# Designing a minibinder for ribosomal protein bL9

The target is bacterial large ribosomal subunit protein bL9.

Target sequence: MEIILLKDFEKLGTRGQVVKVADGYGRNYLLPKKLAVAATPANRKWVEQLRTRFLKEEATEKADAEELATILANASVSFTRKAGEQQTLFGSVTSLDIAEGLAAQGFKIDRRKIHLDAPLKVLGEYDVAVKLHRDVTTSIKVKIAAEGEAPSATPAPAEAKPAEKGAS

Starting binder: SPALAAALQQALIATQLGHLRFRQMATKRNRAYEEAGGGKYKEQKKKDQKEDKKMIEMFEMMIMILQMMLAAQ

Backbone model:
């Protein structure tokens, strides 16, 4: 007999698949337990309607993720950290830190979707991959700068101010 | 001015995100009306959709203005 599976079966088929089974197996197991439905024209149409609705919802989710990727491509996350010799941080910047930085800008992104092979331990700029959807991945700019780095406008004369003033 | 360009870029990103979030919320609300029996909420749905269009147009105008200001930098 032909039936439409409502659940995935490793040896039989996947959900939504029409498969041919032994009459006793269908009549006494799959159908009574609601694991499948008879492959009638009405049930084939019903399954196709569910599939069409699922594909529409998936397309909407993908389109939203693509738009978010476009917005994120123009965004960046900045960190100020204490650095030692050779611009190495005393700590690191992790995927959790990046997720929190994005959340501060209003981006609600799960840290598990931020693909970082290892915590960032050196000052600089990085492109970090973010998986927004099964088929949508983008990169964001992560900038790590030294804490307390002075702008070029720091005046050198301020260091000599009191002693030289006293001499005049 | 680099500081003004940076502030405009941040405002553009925030506005684009708000635009996306608003459209997502409006879509979810419209689906909820349909699931709750669309005829029962027909007038409220029409009112909300009219207000949604006005808000979306405002977001689009704000984005356009910010993009023009950035291009002038």
């Amino acid at each position: 007999m032909e039936i439409i599976l409502l659940k995935d079966f490793e040896k039989l088929g996947t959900r939504g698949q029409v498969v041919k089974v032994a009459d006793g197996y269908g009549r006494n197991y799959l159908l009574p337990k609601k694991l499948a439905v008879a492959a009638t024209p009405a049930n084939r149409k019903w399954v196709e309607q569910l599939r069409t609705r699922f594909l529409k919802e998936e397309a909407t989710e993908k389109a939203d993720a693509e738009e978010l990727a476009t917005i994120l491509a123009n965004a960046s996350v900045s960190f100020t950290r204490k650095a030692g010799e050779q611009q190495t941080l005393f700590g690191s910047v992790t995927s959790l830190d990046i997720a929190e930085g994005l959340a501060a800008q209003g981006f609600k992104i799960d840290r598990r979707k931020i693909h970082l092979d290892a915590p960032l331990k050196v000052l600089g700029e990085y492109d970090v991959a973010v998986k927004l959807h099964r088929d949508v991945t983008t990169s964001i700019k992560v900038k790590i700068a030294a804490e307390g780095e002075a702008p070029s406008a720091t005046p050198a004369p301020a260091e000599a101010k009191p002693a030289e003033k006293g001499a005049s | 001015s680099p500081a003004l360009a940076a502030a405009l870029q941040q405002a553009l990103i925030a506005t684009q995100l708000g635009h996306l979030r608003f459209r997502q919320m409006a879509t979810k609300r419209n689906r909820a009306y349909e699931e709750a029996g669309g005829g029962k909420y027909k007038e409220q749905k029409k009112k909300d959709q009219k207000e949604d269009k006005k808000m979306i147009e405002m977001f689009e105008m704000m984005i356009m203005i910010l993009q023009m200001m950035l291009a002038a930098q």

Every structure and outcome discussed here is computed rather than measured.

## The binder's first helix

Problem: What does Arg31Met do in binder helix 1?

Solution: The variant comes out far behind the starting design in the prediction. Arg31 only grazes target Thr60, yet with methionine the binder cannot be placed reliably. Losing positive charge may matter, but that faint contact does not explain the result.

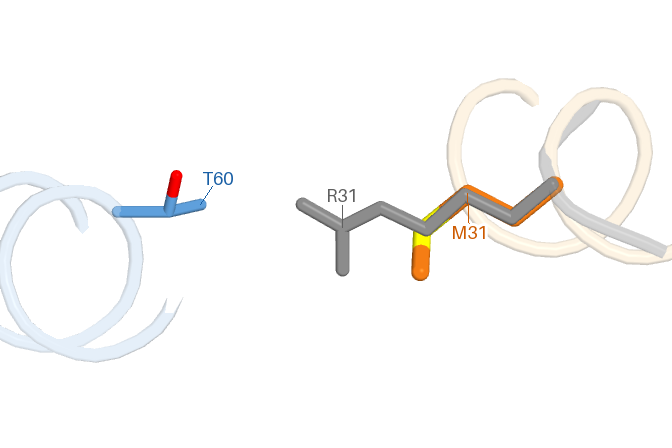
Arg31Met overlaid on the earlier pose near target Thr60, with the old side chain gray, the new one orange and target residues blue. These views use one predicted model apiece and draw its polar contacts as dashes; the description keeps to bonds found in a majority of the models.

Problem: How do Gln16Arg, Leu17Val and Arg21Tyr fare together in helix 1?

Solution: The modelled interface deteriorates. Arg16 retains contact with target Ile71 and adds a salt bridge to Glu67. Val17 keeps target Phe107 but trades Gly106 for Ile71. Where Arg21 skimmed the target's loop, Tyr21 rests against Phe107 and Lys108, hydrogen-bonding to the latter's backbone.

Binder Arg23 and Arg31 gain salt bridges to target Asp64 and Glu57, respectively. However, binder Ile13 loses target Ala75, and binder Gln24 loses its hydrogen bond and packing with Asp64. These losses may outweigh the gains.

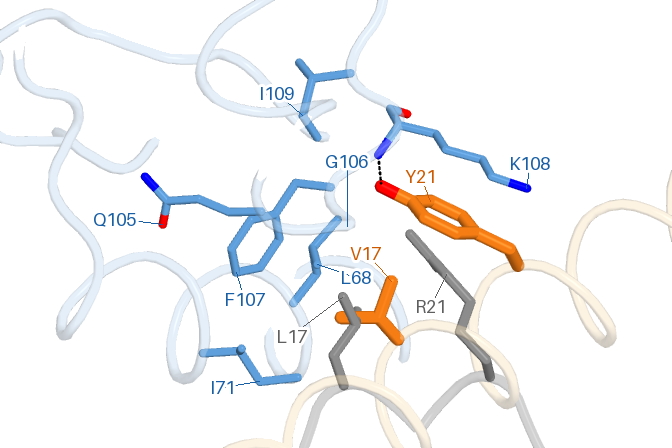
Leu17Val and Arg21Tyr beside target Ile71, Gly106, Phe107 and Lys108.

Problem: What follows from Arg23Tyr in the same helix?

Solution: This is a much poorer predicted binder, with no dependable placement. Arg23 forms a salt bridge with target Glu67, which neutral tyrosine presumably cannot replace.

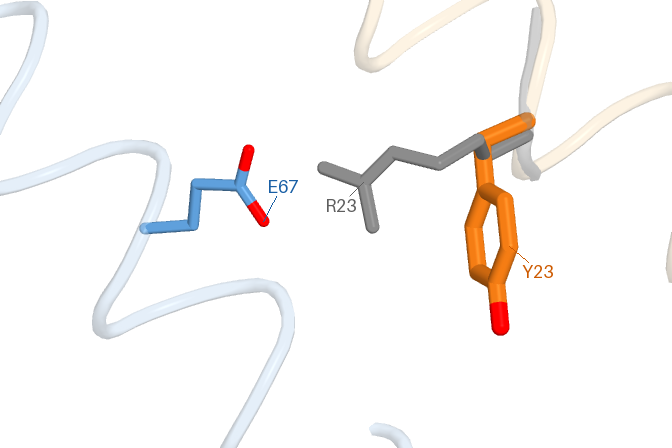
Arg23Tyr overlaid on the earlier pose near target Glu67.

Problem: What happens with Gln16Leu, Leu17Met and Gln24Arg?

Solution: They are expected to reduce affinity sharply. In the running best, Gln16 lies against target Ile71, Leu17 against target Gly106 and Phe107, and Gln24 hydrogen-bonds to target Asp64. The variant's position is uncertain, and no mutation can be blamed individually.

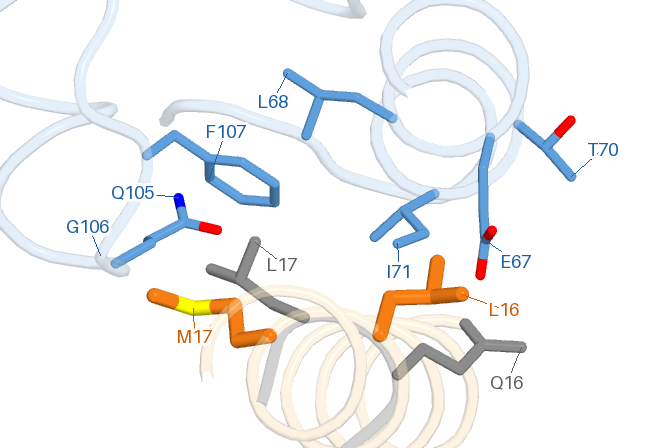
Leu17Met and Gln16Leu overlaid on the earlier pose near target Ile71, Gly106 and Phe107.

Problem: How does helix 1 respond to Ile13Trp, Gln16Met and Arg31Ala?

Solution: The variant is far inferior by the score and finds no convincing fit. Bulky tryptophan may crowd target Asn74, Ala75 and Phe107, where Ile13 sits. But the side chains facing target Ile71 and Thr60 change too, so the cause is unresolved.

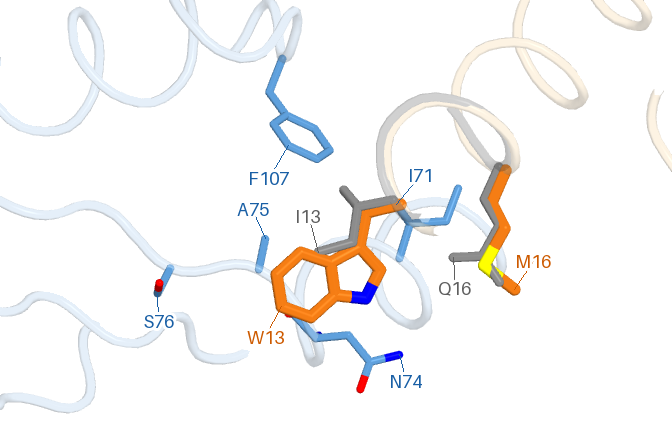
Ile13Trp and Gln16Met overlaid on the earlier pose near target Ile71, Asn74, Ala75 and Phe107.

## The middle of helix 1

Problem: What is the effect of Leu20Ala?

Solution: The modelled interface deteriorates severely, leaving the binder's placement unclear. Leu20 nestles among target Asp64, Glu67, Leu68 and Ile71. Alanine's methyl group is probably too short to cover that surface.

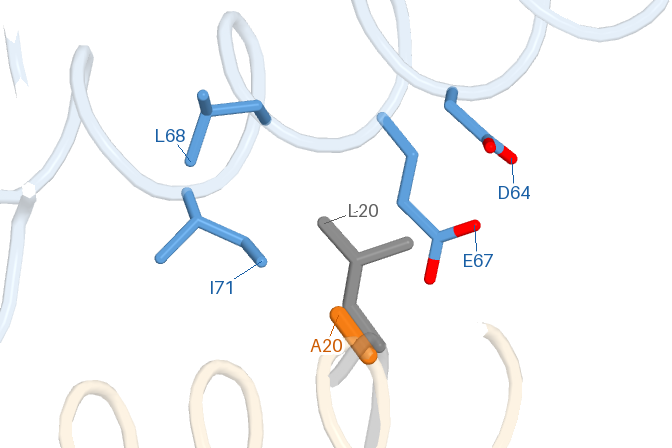
Leu20Ala overlaid on the earlier pose near target Asp64, Glu67, Leu68 and Ile71.

Problem: What about Leu20Arg, together with Ile13Ala and Gln16Leu?

Solution: The variant falls far behind in the prediction, with no trustworthy complex. Arginine brings charge to Leu20's place beside nonpolar target Leu68 and Ile71. Position 13 shrinks beside target Phe107, and position 16 loses its amide beside Ile71. Any of these could contribute.

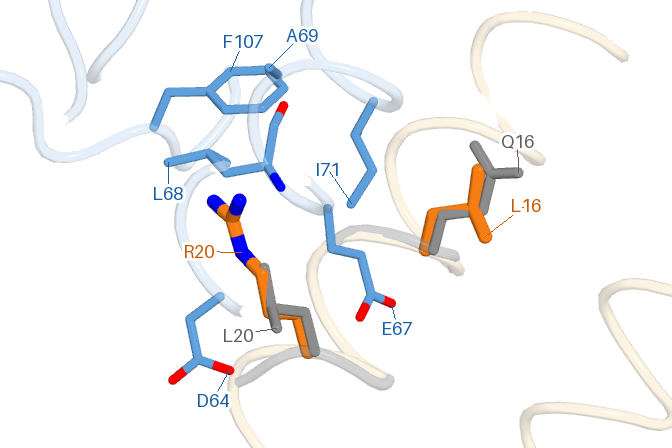
Leu20Arg and Gln16Leu overlaid on the earlier pose near target Asp64, Glu67, Leu68 and Ile71.

Problem: Farther along the helix, what does Thr27Arg do?

Solution: It comes out ahead in the prediction and is carried forward as the running best. Thr27 has no consistent partner, whereas Arg27 lies against target Thr60 and forms a salt bridge with Asp64. Length and positive charge seem to suit this acidic stretch. Binder Arg31 also gains a salt bridge to target Glu57.

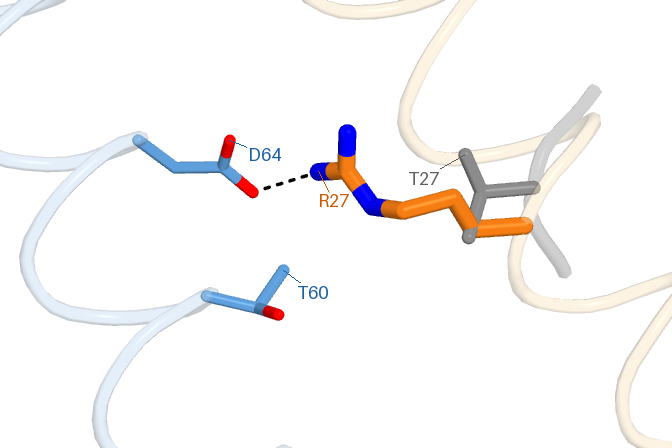
Thr27Arg beside target Thr60 and Asp64.

## Helix 2 and the face of helix 1

Problem: How does Tyr41Ala, in binder helix 2, compare with the running best?

Solution: It is about level by the score and is not kept. Neither side chain consistently meets the target. The salt bridge from binder Glu35 to target Arg53 disappears at little apparent cost.

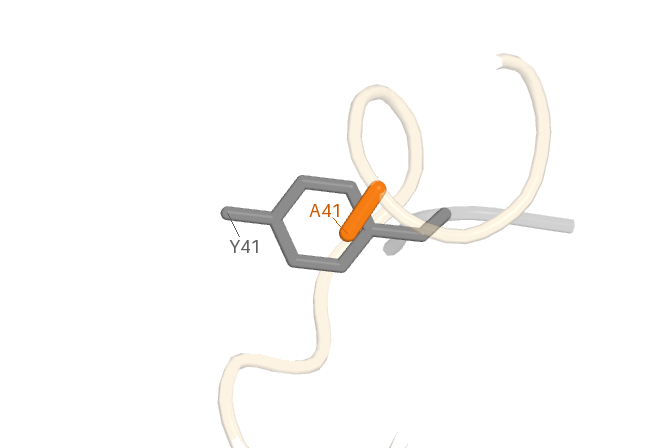
Tyr41Ala, with no target residue near enough to draw.

Problem: Back in helix 1, what comes of Leu17Arg, Leu20Val and Arg23Trp?

Solution: A large reduction in affinity is expected, and no reliable arrangement emerges. The variant replaces the leucine against target Gly106 and Phe107, shortens the one against target Leu68, and removes the charge paired with target Glu67. Their effects cannot be separated here.

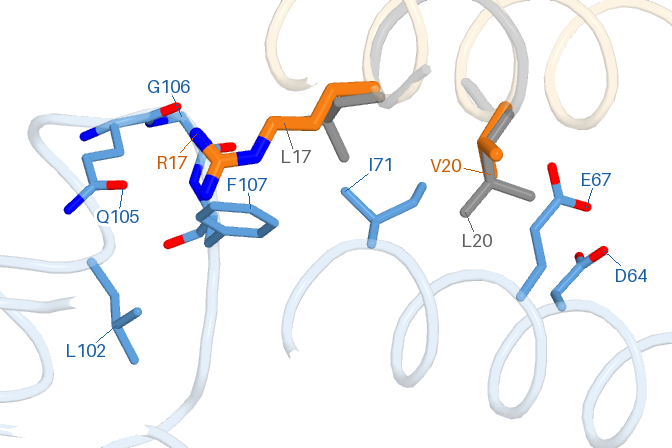
Leu20Val and Leu17Arg overlaid on the earlier pose near target Asp64, Glu67, Gly106 and Phe107.

Problem: What does Arg23Lys change?

Solution: The prediction is essentially unchanged, so Arg23 stays. Lysine preserves the salt bridge to target Glu67. Binder Gln9 adds a hydrogen bond to the backbone of target Asn74, and binder Leu17 reaches target Ile71. Set beside the tyrosine variant, this suggests that positive charge is what matters at position 23.

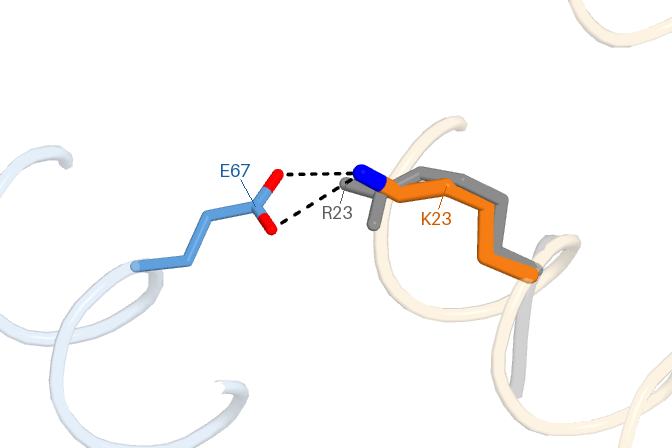
Arg23Lys beside target Glu67.

## Around the target's Gly106 loop

Problem: How do Leu17Ser, Arg21His and Glu35Tyr fare in helix 1?

Solution: The combination is far inferior by the score. Ser17 still meets target Phe107 and now hydrogen-bonds to the Gly106 backbone. His21 leans on target Lys108, which arginine only brushed. Tyr35 exchanges the salt bridge with target Arg53 for packing there and a hydrogen bond to target Glu57. Perhaps these contacts cannot repay the loss of leucine's nonpolar bulk, though that mutation is not isolated.

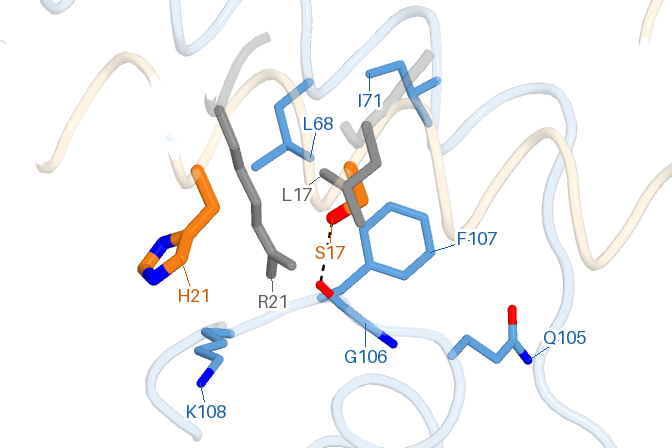
Leu17Ser and Arg21His beside target Gly106, Phe107 and Lys108.

Problem: What results from Leu17Glu, Arg21Glu and Arg27Lys?

Solution: The variant is a much poorer predicted binder whose docking is unresolved. Glutamate may be costly to bury where Leu17 covers target Gly106 and Phe107. The charge reversal beside that loop, or the replacement of the arginine paired with target Asp64, could also matter.

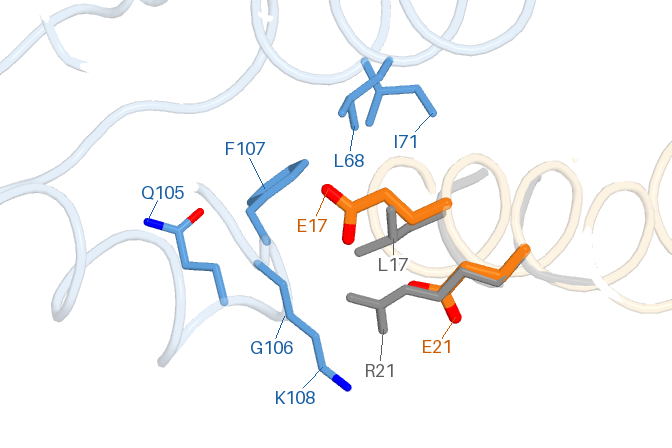
Leu17Glu and Arg21Glu overlaid on the earlier pose near target Gly106, Phe107 and Lys108.

Problem: What do Ile13Val, Leu17Phe and His19Phe do?

Solution: They come out behind in the prediction. Phe17 extends leucine's contacts to target Leu68 and Lys108, but the smaller Val13 loses target Ala75. Phe19 lacks histidine's faint contact with target Glu67, and binder Leu20 loses Glu67 too. The broader contact at the loop may come at the expense of fit elsewhere.

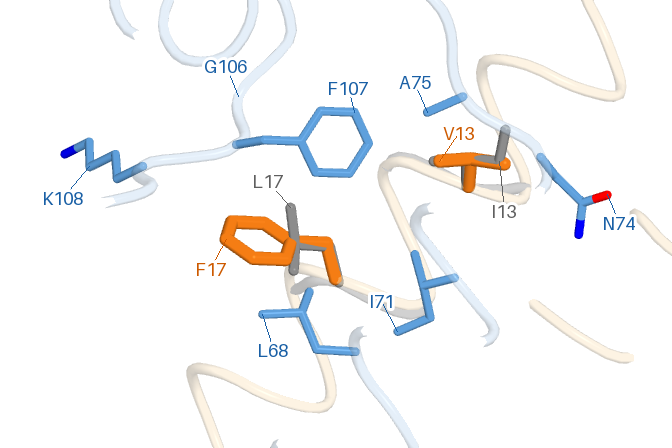
Leu17Phe and Ile13Val near target Leu68, Ala75, Phe107 and Lys108, with the old binder overlaid on the new pose.

Problem: What happens when Arg21Gln in helix 1 joins Lys45Met and Glu51Lys in helix 2?

Solution: The modelled interface improves, and all three mutations enter the running best. Arg21 merely skirts the target's loop, while Gln21 hydrogen-bonds to the Gly106 backbone. Positions 45 and 51 have no lasting target contact before or after. The new bond is a plausible explanation, but no variant tests it alone.

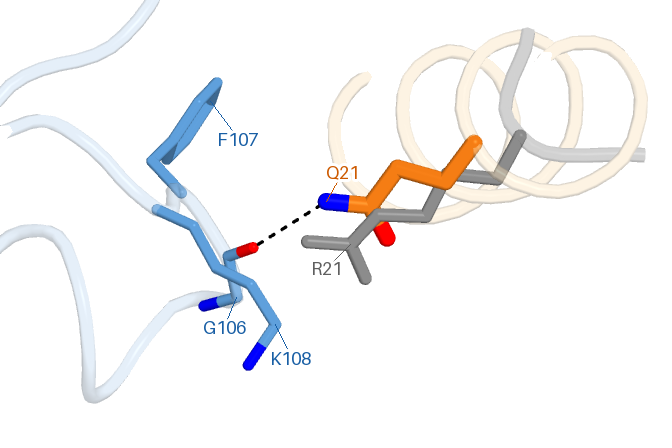
Arg21Gln beside target Gly106, Phe107 and Lys108.

## Opposite the target's Thr60

Problem: What is the effect of Arg27Tyr in helix 1?

Solution: It is expected to reduce affinity and is not kept. Tyrosine only brushes target Glu57 and Thr60, giving up arginine's packing on Thr60 and its salt bridge to Asp64. Size alone seems insufficient here.

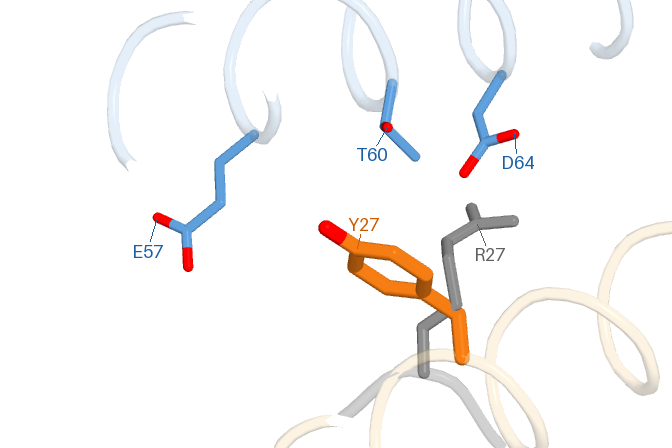
Arg27Tyr beside target Glu57, Thr60 and Asp64.

## The whole interface

The overall best design carries Arg21Gln, Thr27Arg, Lys45Met and Glu51Lys. It is a far better predicted binder than the start, with a confidently modelled interface.

Final binder: SPALAAALQQALIATQLGHLQFRQMARKRNRAYEEAGGGKYKEQMKKDQKKDKKMIEMFEMMIMILQMMLAAQ

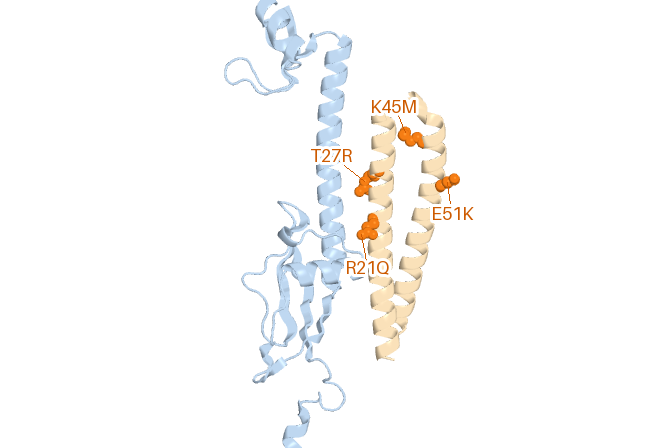
The final complex, with the target pale blue, the binder pale orange and side chains that differ from the start as orange spheres.

The predictions favor a binder whose first helix combines nonpolar packing with complementary charge. Binder Ile13, Leu17 and Leu20, assisted by Gln16, cover the surface around target Leu68, Ile71 and Phe107. Beside them, binder Gln21 offers an amide to the backbone of target Gly106.

Along the target's acidic helix, long positive side chains are favored: arginine or lysine at binder position 23 for target Glu67, Arg27 for target Asp64, and Arg31 for target Glu57. Binder Gln24 also hydrogen-bonds to Asp64, while the pairing of binder Glu35 with target Arg53 appears less important.

The predictions argue against trimming Leu20 to alanine or removing the positive charge at binder positions 23, 27 and 31. Replacements at positions 13, 16, 17 and 24 also look unfavorable, although that evidence comes only from combined mutations.